The target is a Gcp-like domain-containing protein from the unclassified Microgenomates group.

Target sequence: MRLYLDTSDNQKTVVGIDGKRKIYRYESAREQNVLAAISETFKKQKITIADITSVEVVTGPGSFTGLRVGVSIVNALSYALKVSVNGRPAGSLIMPTYGKKPNIQSR

Starting antibody Fv, numbered sequentially along each chain: VH: EVQLVESGGGLVQPGGSLRLSCAASGFDDFISFVHWVRQAPGKGLEWVAYILPFFDFTYYADSVKGRFTISADTSKNTAYLQMNSLRAEDTAVYYCARHSFFGSEPGTEGYYWGQGTLVTVSS VL: DIQMTQSPSSLSASVGDRVTITCRASQSIYSWLAWYQQKPGKAPKLLIYSASNLYSGVPSRFSGSRSGTDFTLTISSLQPEDFATYYCQQHKSSAYTFGQGTKVEIK

The predicted pose of the binder on its target:
Amino acid sequence: MRLYLDTSDNQKTVVGIDGKRKIYRYESAREQNVLAAISETFKKQKITIADITSVEVVTGPGSFTGLRVGVSIVNALSYALKVSVNGRPAGSLIMPTYGKKPNIQSR
Amino acid sequence: EVQLVESGGGLVQPGGSLRLSCAASGFDDFISFVHWVRQAPGKGLEWVAYILPFFDFTYYADSVKGRFTISADTSKNTAYLQMNSLRAEDTAVYYCARHSFFGSEPGTEGYYWGQGTLVTVSS
Amino acid sequence: DIQMTQSPSSLSASVGDRVTITCRASQSIYSWLAWYQQKPGKAPKLLIYSASNLYSGVPSRFSGSRSGTDFTLTISSLQPEDFATYYCQQHKSSAYTFGQGTKVEIK
């Protein structure tokens, strides 16, 4: 099965399995819980992480905190399951895009 | 500061059991592998098992499969290695190691090791 | 399982020498290889991850490279504190196999 994850908006989490998507909405950014959204989706569809064969993840642009959490979870799953992420070979780290460049010379 | 502290090693007879613990402090990271790696006296490193705690996803080396069980209690930030049917060849220093996917830089990895705990299996 | 053949098993070198240690994988592991340093009585310490990336805090005299299934750790100018045993480890398969180690002695 293909896992889809979008955490780029810090007030929601989108989790998809084989094109069927669920949206978890929060009243504030601090209520976002990406692992809980994935776990609930797996429970509802009666699957485990072992059933996942590929992953698609939104890398940005978007919320720093939301993207960092979502990308980190997907990198761990790719490492554990030996599956591709965004068409890349398994174990390649996916990096988030937070919008503009890191603040090293922009002020 | 991240610290991993192994405990539960000791002397045990062949066929006996031990439970090792790996307590983590200094970080709140459920997006990581916890590994057990062992080293027999004067020998190289041998990977034993890992767990991805939140998903309860485990894998074992063939040499320990069916005898050892890795588990985790995320509320205590602690991983365990239950070792049953111990043999003389299981004598080693057992290291706990964490591979964190929530490193200091976004999208980077963190690697942490404990000090090791000695298990001696002898009559 | 994937076997890692590490060579040499030991070597002696002088301070300032260029040291090269090789690991060969029994099959393709892409860049899913790490290099570790271990000093007597201490836990292993990560040097290189993903075949060629220097881990944080590791001196720049250490470098890693890949050519097909051959992986190389290089110490460009050996220092007294580099006396240790070095291990490669693959994590392409679920069984995370180490090489047998290379003991580096400094004269």

Nothing here is measured: the structures are predictions, and each effect on binding is a computed judgment of the modelled interface.

The first mutant combines H:L52I, H:F101V, H:P106W and L:H91N (H: and L: mark the heavy and light chains; target residues have no prefix). In CDR-H3, H:F101 lies against N75, A76 and Y79 with a backbone hydrogen bond to S72, and H:P106 rests on F64 and R68. H:L52 grazes A76 and A80, while L:H91 hydrogen-bonds to Y79 and, through its backbone, K82. The mutant ranks far lower than the starting design. It cannot be placed reliably on the target, so the structure does not say which substitution is responsible.

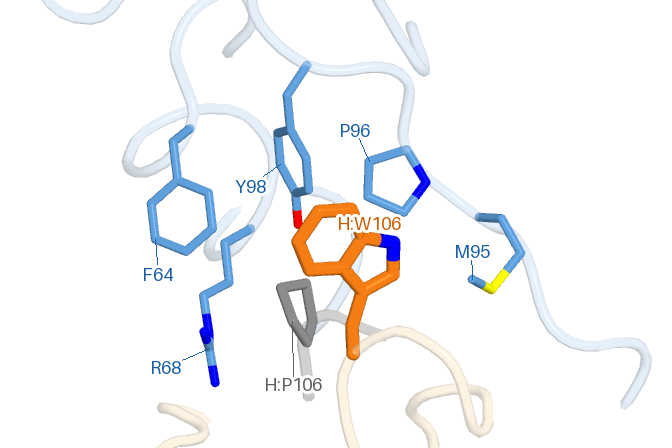
H:P106W near F64, R68, M95, P96 and Y98, with the old side chain in gray, the new one in orange and target residues in blue. Here and below, any dashes link polar atoms that lie close in one sampled model; the text follows the consensus of the predictions, so the two can differ.

Next, H:F30W enlarges a CDR-H1 residue that touches L35, and H:F101H changes the ring lying across N75, A76 and Y79. This pair ranks lower. The tryptophan finds no stable partner, the histidine keeps only Y79, and neighboring H:F102 slides from R68 and V69 to N75. A smaller, more polar ring probably covers this helix less well, though either substitution could contribute.

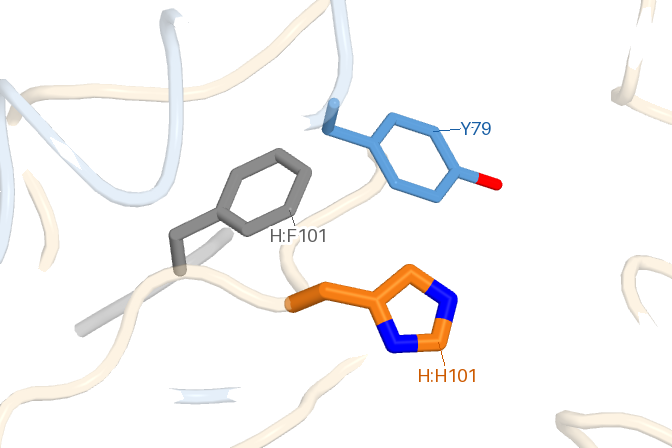
H:F101H beside Y79, with the old binder overlaid on the new pose.

H:F54L replaces the CDR-H2 ring against L35 and S39, and H:G107W adds bulk where glycine only brushes L93 and M95. The result ranks lower. Leucine keeps L35 and trades S39 for I73, and the tryptophan reaches Y79 and L93, but L:W32 loses its hydrogen bond to the A90 backbone. The new contacts may come at the price of a disturbed fit nearby.

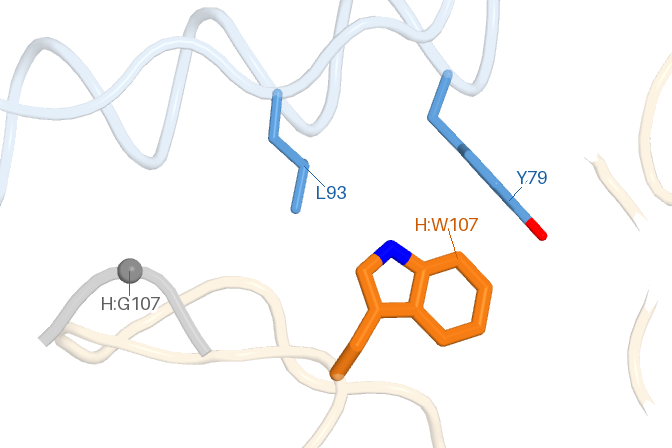
H:G107W with Y79 and L93, the old binder superimposed on the new pose.

H:I31P, H:L52F, H:F101Y and L:S93R come together. H:I31 sits on S72 and I73, H:F101 spans the helix from S72 to Y79, and H:L52 and L:S93 are marginal contacts, the latter with K82. This mutant ranks far lower, with no dependable binding mode. A larger residue at H:52 could crowd A76 and A80, but the effects cannot be separated.

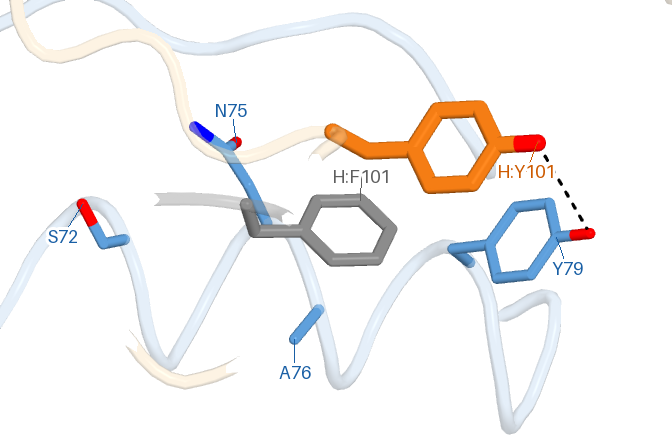
H:F101Y alongside S72, N75, A76 and Y79.

H:H99N and L:H91S replace the CDR-H3 and CDR-L3 histidines that both lean on Y79. Together they rank lower than the parent sequence. The asparagine hardly reaches the tyrosine. The serine still touches it and keeps the backbone bond to K82, but the hydrogen bond to Y79 is gone. The shorter side chains seem to enclose Y79 less completely.

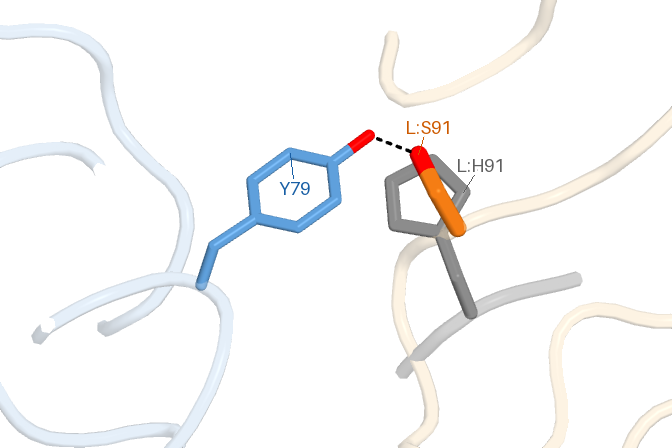
L:H91S next to Y79.

L:H91G removes that light-chain histidine's side chain altogether, and H:P106S replaces the proline against F64 and R68. The mutant ranks lower. The serine makes no lasting contact, and glycine retains only the backbone bond to K82. A new salt bridge from H:D28 to R68 and a backbone bond from H:G103 to Y98 apparently do not make up for the lost packing.

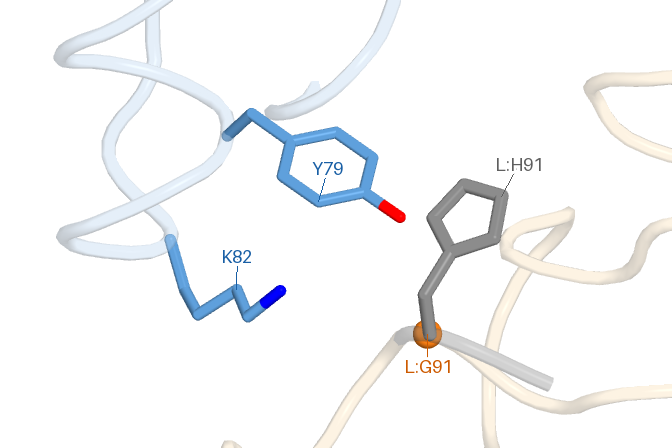
L:H91G with Y79 and K82.

H:I31W puts a large ring where isoleucine meets S72 and I73, and H:Y50V shortens a CDR-H2 residue that skims A80. This design ranks far lower and has no trustworthy pose. Tryptophan may be too big so close to the helix, and H:Y50 may support the surrounding loops, but neither idea is tested alone.

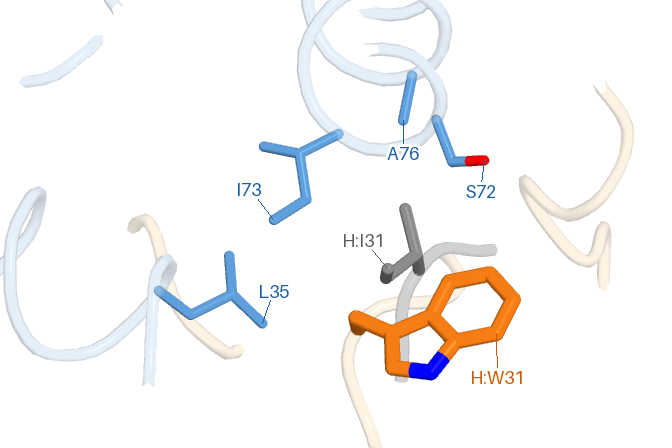
H:I31W among L35, S72, I73 and A76.

Another mutant carries H:F33N, H:L52I, H:G103D and L:S94Q. H:F33 covers Y79 and A80, the H:G103 backbone bonds to R68, H:L52 grazes A76 and A80, and L:S94 just reaches K82. It ranks far lower, and the prediction settles on no clear complex. Asparagine against a nonpolar patch is one suspect, and losing a flexible glycine is another. Every mutant altering H:L52 has also lost its pose, though always with other substitutions present.

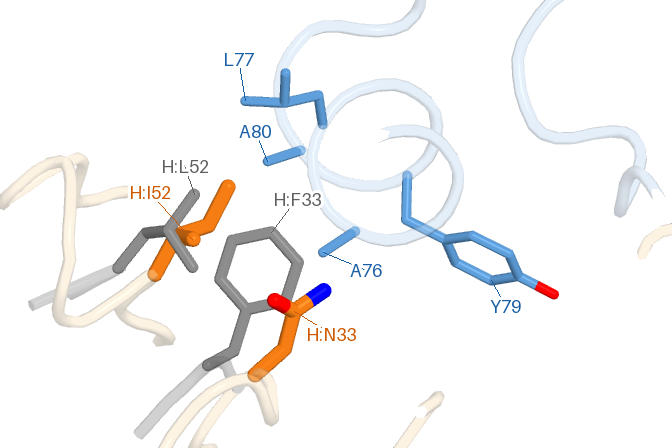
H:F33N and H:L52I facing A76, L77, Y79 and A80.

H:I31P returns, changing the contact with S72 and I73, now with H:F57N at the CDR-H2 ring that covers I49, A80 and L81. The pair ranks lower. Proline fits against L35, I73 and A76, so it does not by itself prevent a pose. Asparagine holds only I49, and H:F102 leaves R68 and V69. Uncovering the hydrophobic patch around L81 is a plausible cost.

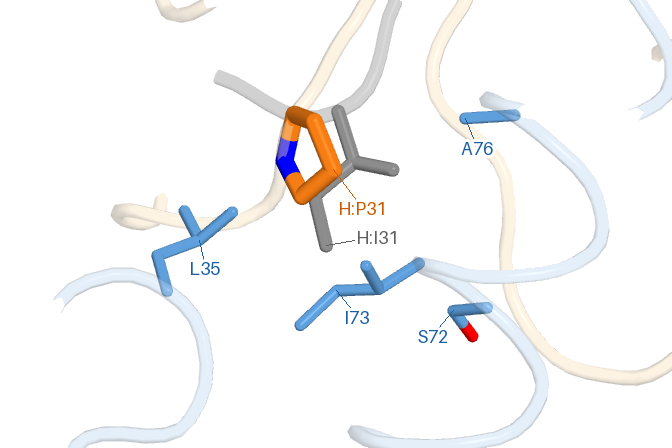
H:I31P with L35, S72, I73 and A76.

Within CDR-H3, H:F102S replaces the ring on R68 and V69, and H:T108F changes a residue with no regular target contact. This mutant ranks higher and becomes the parent sequence. The serine's backbone hydrogen-bonds to R68, while the new phenylalanine stays off the target. H:G103 takes over from H:F101 in bonding to S72, H:F55 gains F42, and H:F30 now occupies R68 and V69, although the L:H91 hydrogen bond to Y79 drops out. A small residue at H:102 may let the loop settle closer to the helix, but an indirect effect of H:F108 is also possible.

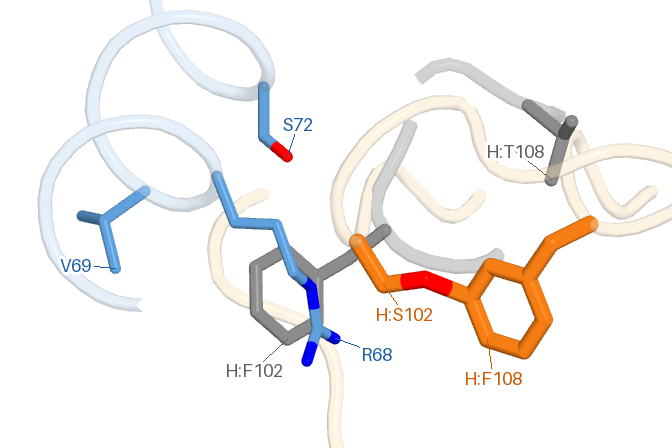
H:F102S and H:T108F, shown with R68, V69 and S72.

On this background come H:F30L, H:I31F, H:S102D and L:S93T. H:F30 lies on R68, V69 and S72, H:I31 on I73 and A76, H:S102 bonds to R68, and L:S93 grazes K82. The combination ranks far lower. Aspartate forms a salt bridge with R68, H:F31 meets L35, S72 and I73, and the threonine remains peripheral, but H:L30 loses hold of the target. That loss, perhaps with crowding at H:31, may outweigh the charge pair.

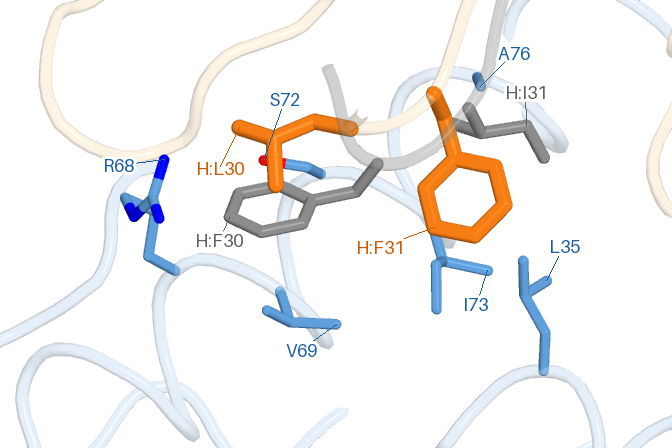
H:I31F and H:F30L near L35, R68, V69, S72, I73 and A76.

H:F54L again replaces the ring on L35 and S39, this time with L:Y30F at a CDR-L1 residue that brushes A90. The mutant ranks lower. Leucine keeps only L35, L:F30 has no persistent contact, and H:S102 loses its bond to R68. Both mutants with H:L54 give up S39 and rank lower, which suggests that phenylalanine's reach is useful here.

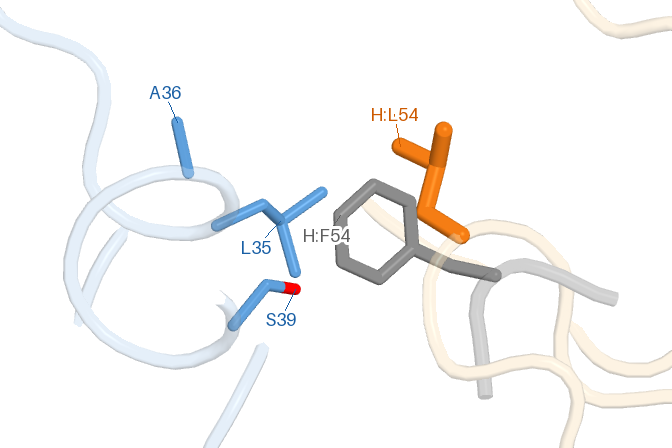
H:F54L beside L35, A36 and S39.

H:F57Y adds a hydroxyl to the ring on I49, A80 and L81, and L:S94K lengthens a CDR-L3 residue that has no steady partner in the parent sequence. The pair ranks higher, and both are carried forward. Tyrosine keeps I49 and L81 and reaches A50, while H:Y50 closes onto A80. The lysine lies along L81 and K82, presumably using its aliphatic stem, and L:Y96 gains a hydrogen bond to the Y79 backbone. Fuller coverage of this helix end is the likely benefit, with neither substitution isolated.

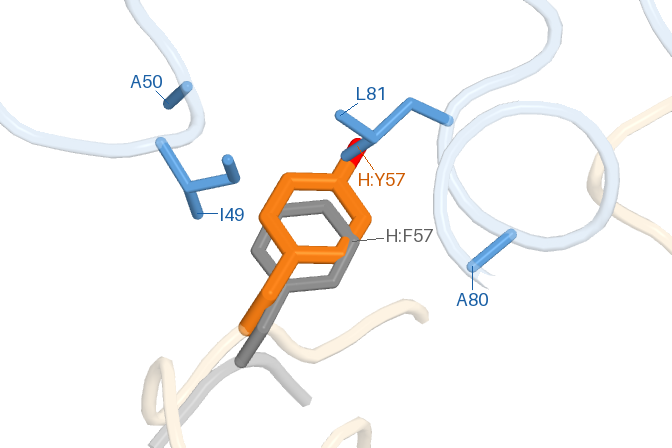
H:F57Y with I49, A50, A80 and L81.

The next mutant has H:I31V, H:H99V, L:H91S and L:K92Y. These alter the isoleucine on I73 and A76, both histidines against Y79, and a lysine at the fringe of K82. It ranks lower. H:V31 preserves the isoleucine's contacts and L:Y92 stays marginal, but H:V99 scarcely meets Y79, L:S91 loses it, and L:K94 comes away from L81 and K82. As before, replacing both histidines appears to leave Y79 poorly held.

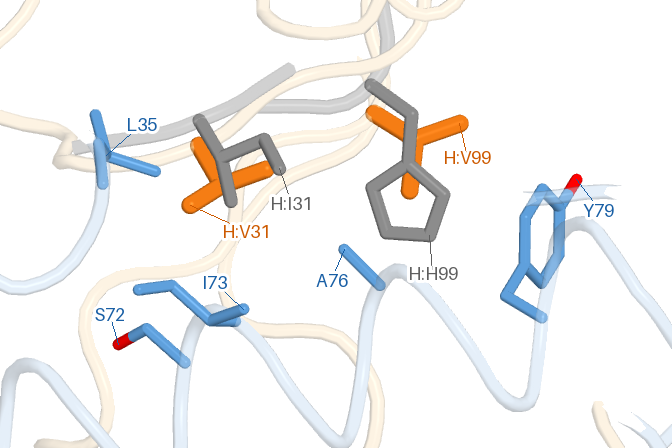
H:I31V and H:H99V, with L35, S72, I73, A76 and Y79.

H:I31V also appears with H:F33V, H:F101Y and H:Y111S. In the parent sequence, H:I31 touches I73 and A76, H:F33 touches Y79, H:F101 covers N75, A76 and Y79, and H:Y111 lies off the interface. This set ranks higher and is adopted. H:V31 keeps its partners, H:V33 meets Y79 and A80, H:Y101 shifts toward S72, and H:S111 remains out of contact. H:H35 now touches and hydrogen-bonds to Y79, and L:W32 bonds to the A90 backbone. The smaller, still nonpolar residue at H:33 may let Y79 approach H:H35. Since H:I31V and H:F101Y each occurred in a lower-ranking mutant, their value may depend on their companions.

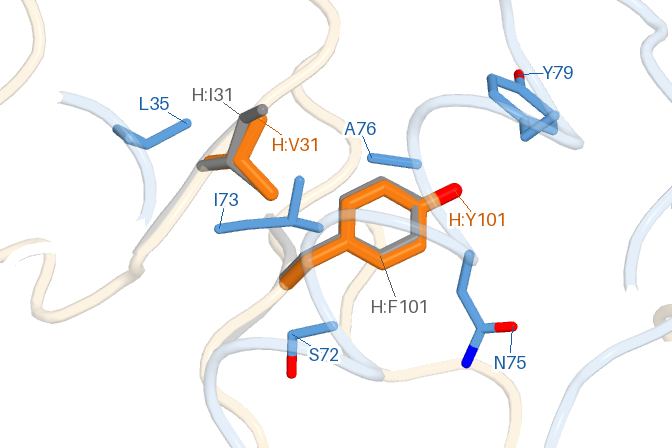
H:F101Y and H:I31V against L35, S72, I73, N75, A76 and Y79.

H:F55Y adds a hydroxyl to the ring nestled among L35, I38, F42, I49 and L77, and L:S93R replaces the serine grazing K82. The mutant ranks far lower. Tyrosine loses F42 while keeping the other contacts, and arginine finds no stable partner. Burying a hydroxyl in this hydrophobic pocket is probably costly, although a positive charge near K82 could also hurt.

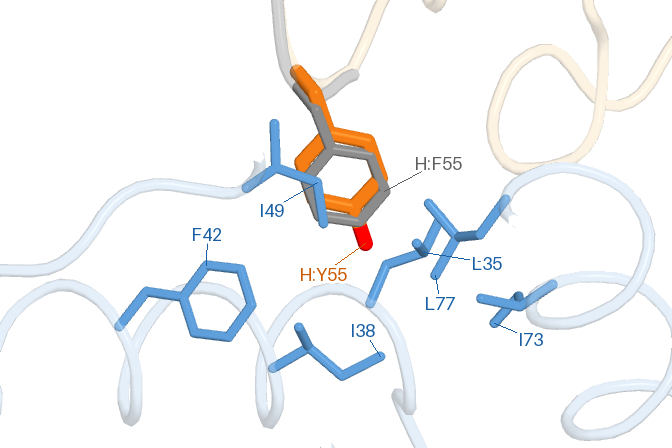
H:F55Y surrounded by L35, I38, F42, I49, I73 and L77.

The best design therefore carries H:I31V, H:F33V, H:F57Y, H:F101Y, H:F102S, H:T108F, H:Y111S and L:S94K. It ranks far higher than the start, with a confidently predicted interface.

Final sequence: VH: EVQLVESGGGLVQPGGSLRLSCAASGFDDFVSVVHWVRQAPGKGLEWVAYILPFFDYTYYADSVKGRFTISADTSKNTAYLQMNSLRAEDTAVYYCARHSYSGSEPGFEGSYWGQGTLVTVSS VL: DIQMTQSPSSLSASVGDRVTITCRASQSIYSWLAWYQQKPGKAPKLLIYSASNLYSGVPSRFSGSRSGTDFTLTISSLQPEDFATYYCQQHKSKAYTFGQGTKVEIK

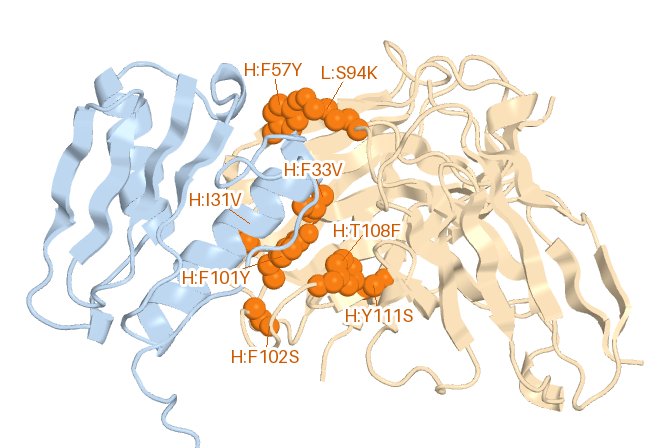
The final complex, with the target in pale blue, the binder in pale orange and side chains that differ from the start as orange spheres.

The predictions favor a binder that covers the target's hydrophobic helical face with CDR-H2 aromatics: phenylalanine at H:55 in the pocket of L35, I38, F42, I49 and L77, phenylalanine at H:54 over L35 and S39, and tyrosine at H:57 beside I49, A50 and L81. Along the helix from R68 to A80, they favor phenylalanine at H:30, compact nonpolar residues at H:31 and H:33, a six-membered aromatic ring at H:101, and serine and glycine at H:102 and H:103, whose backbones bond to the target. Y79 is best enclosed by H:H35, H:H99 and L:Y96, with histidine kept at L:91. L:K94 covers L81 and K82, and L:W32 holds the loop at A90.

The things to avoid, inferred mostly from combined substitutions, are a polar group at H:55, large rings at H:31, asparagine at H:33 or H:57, changes to H:L52 or L:S93, and smaller replacements for H:H99 and L:H91. In these models, a new salt bridge to R68 does not rescue a design that gives up packing elsewhere.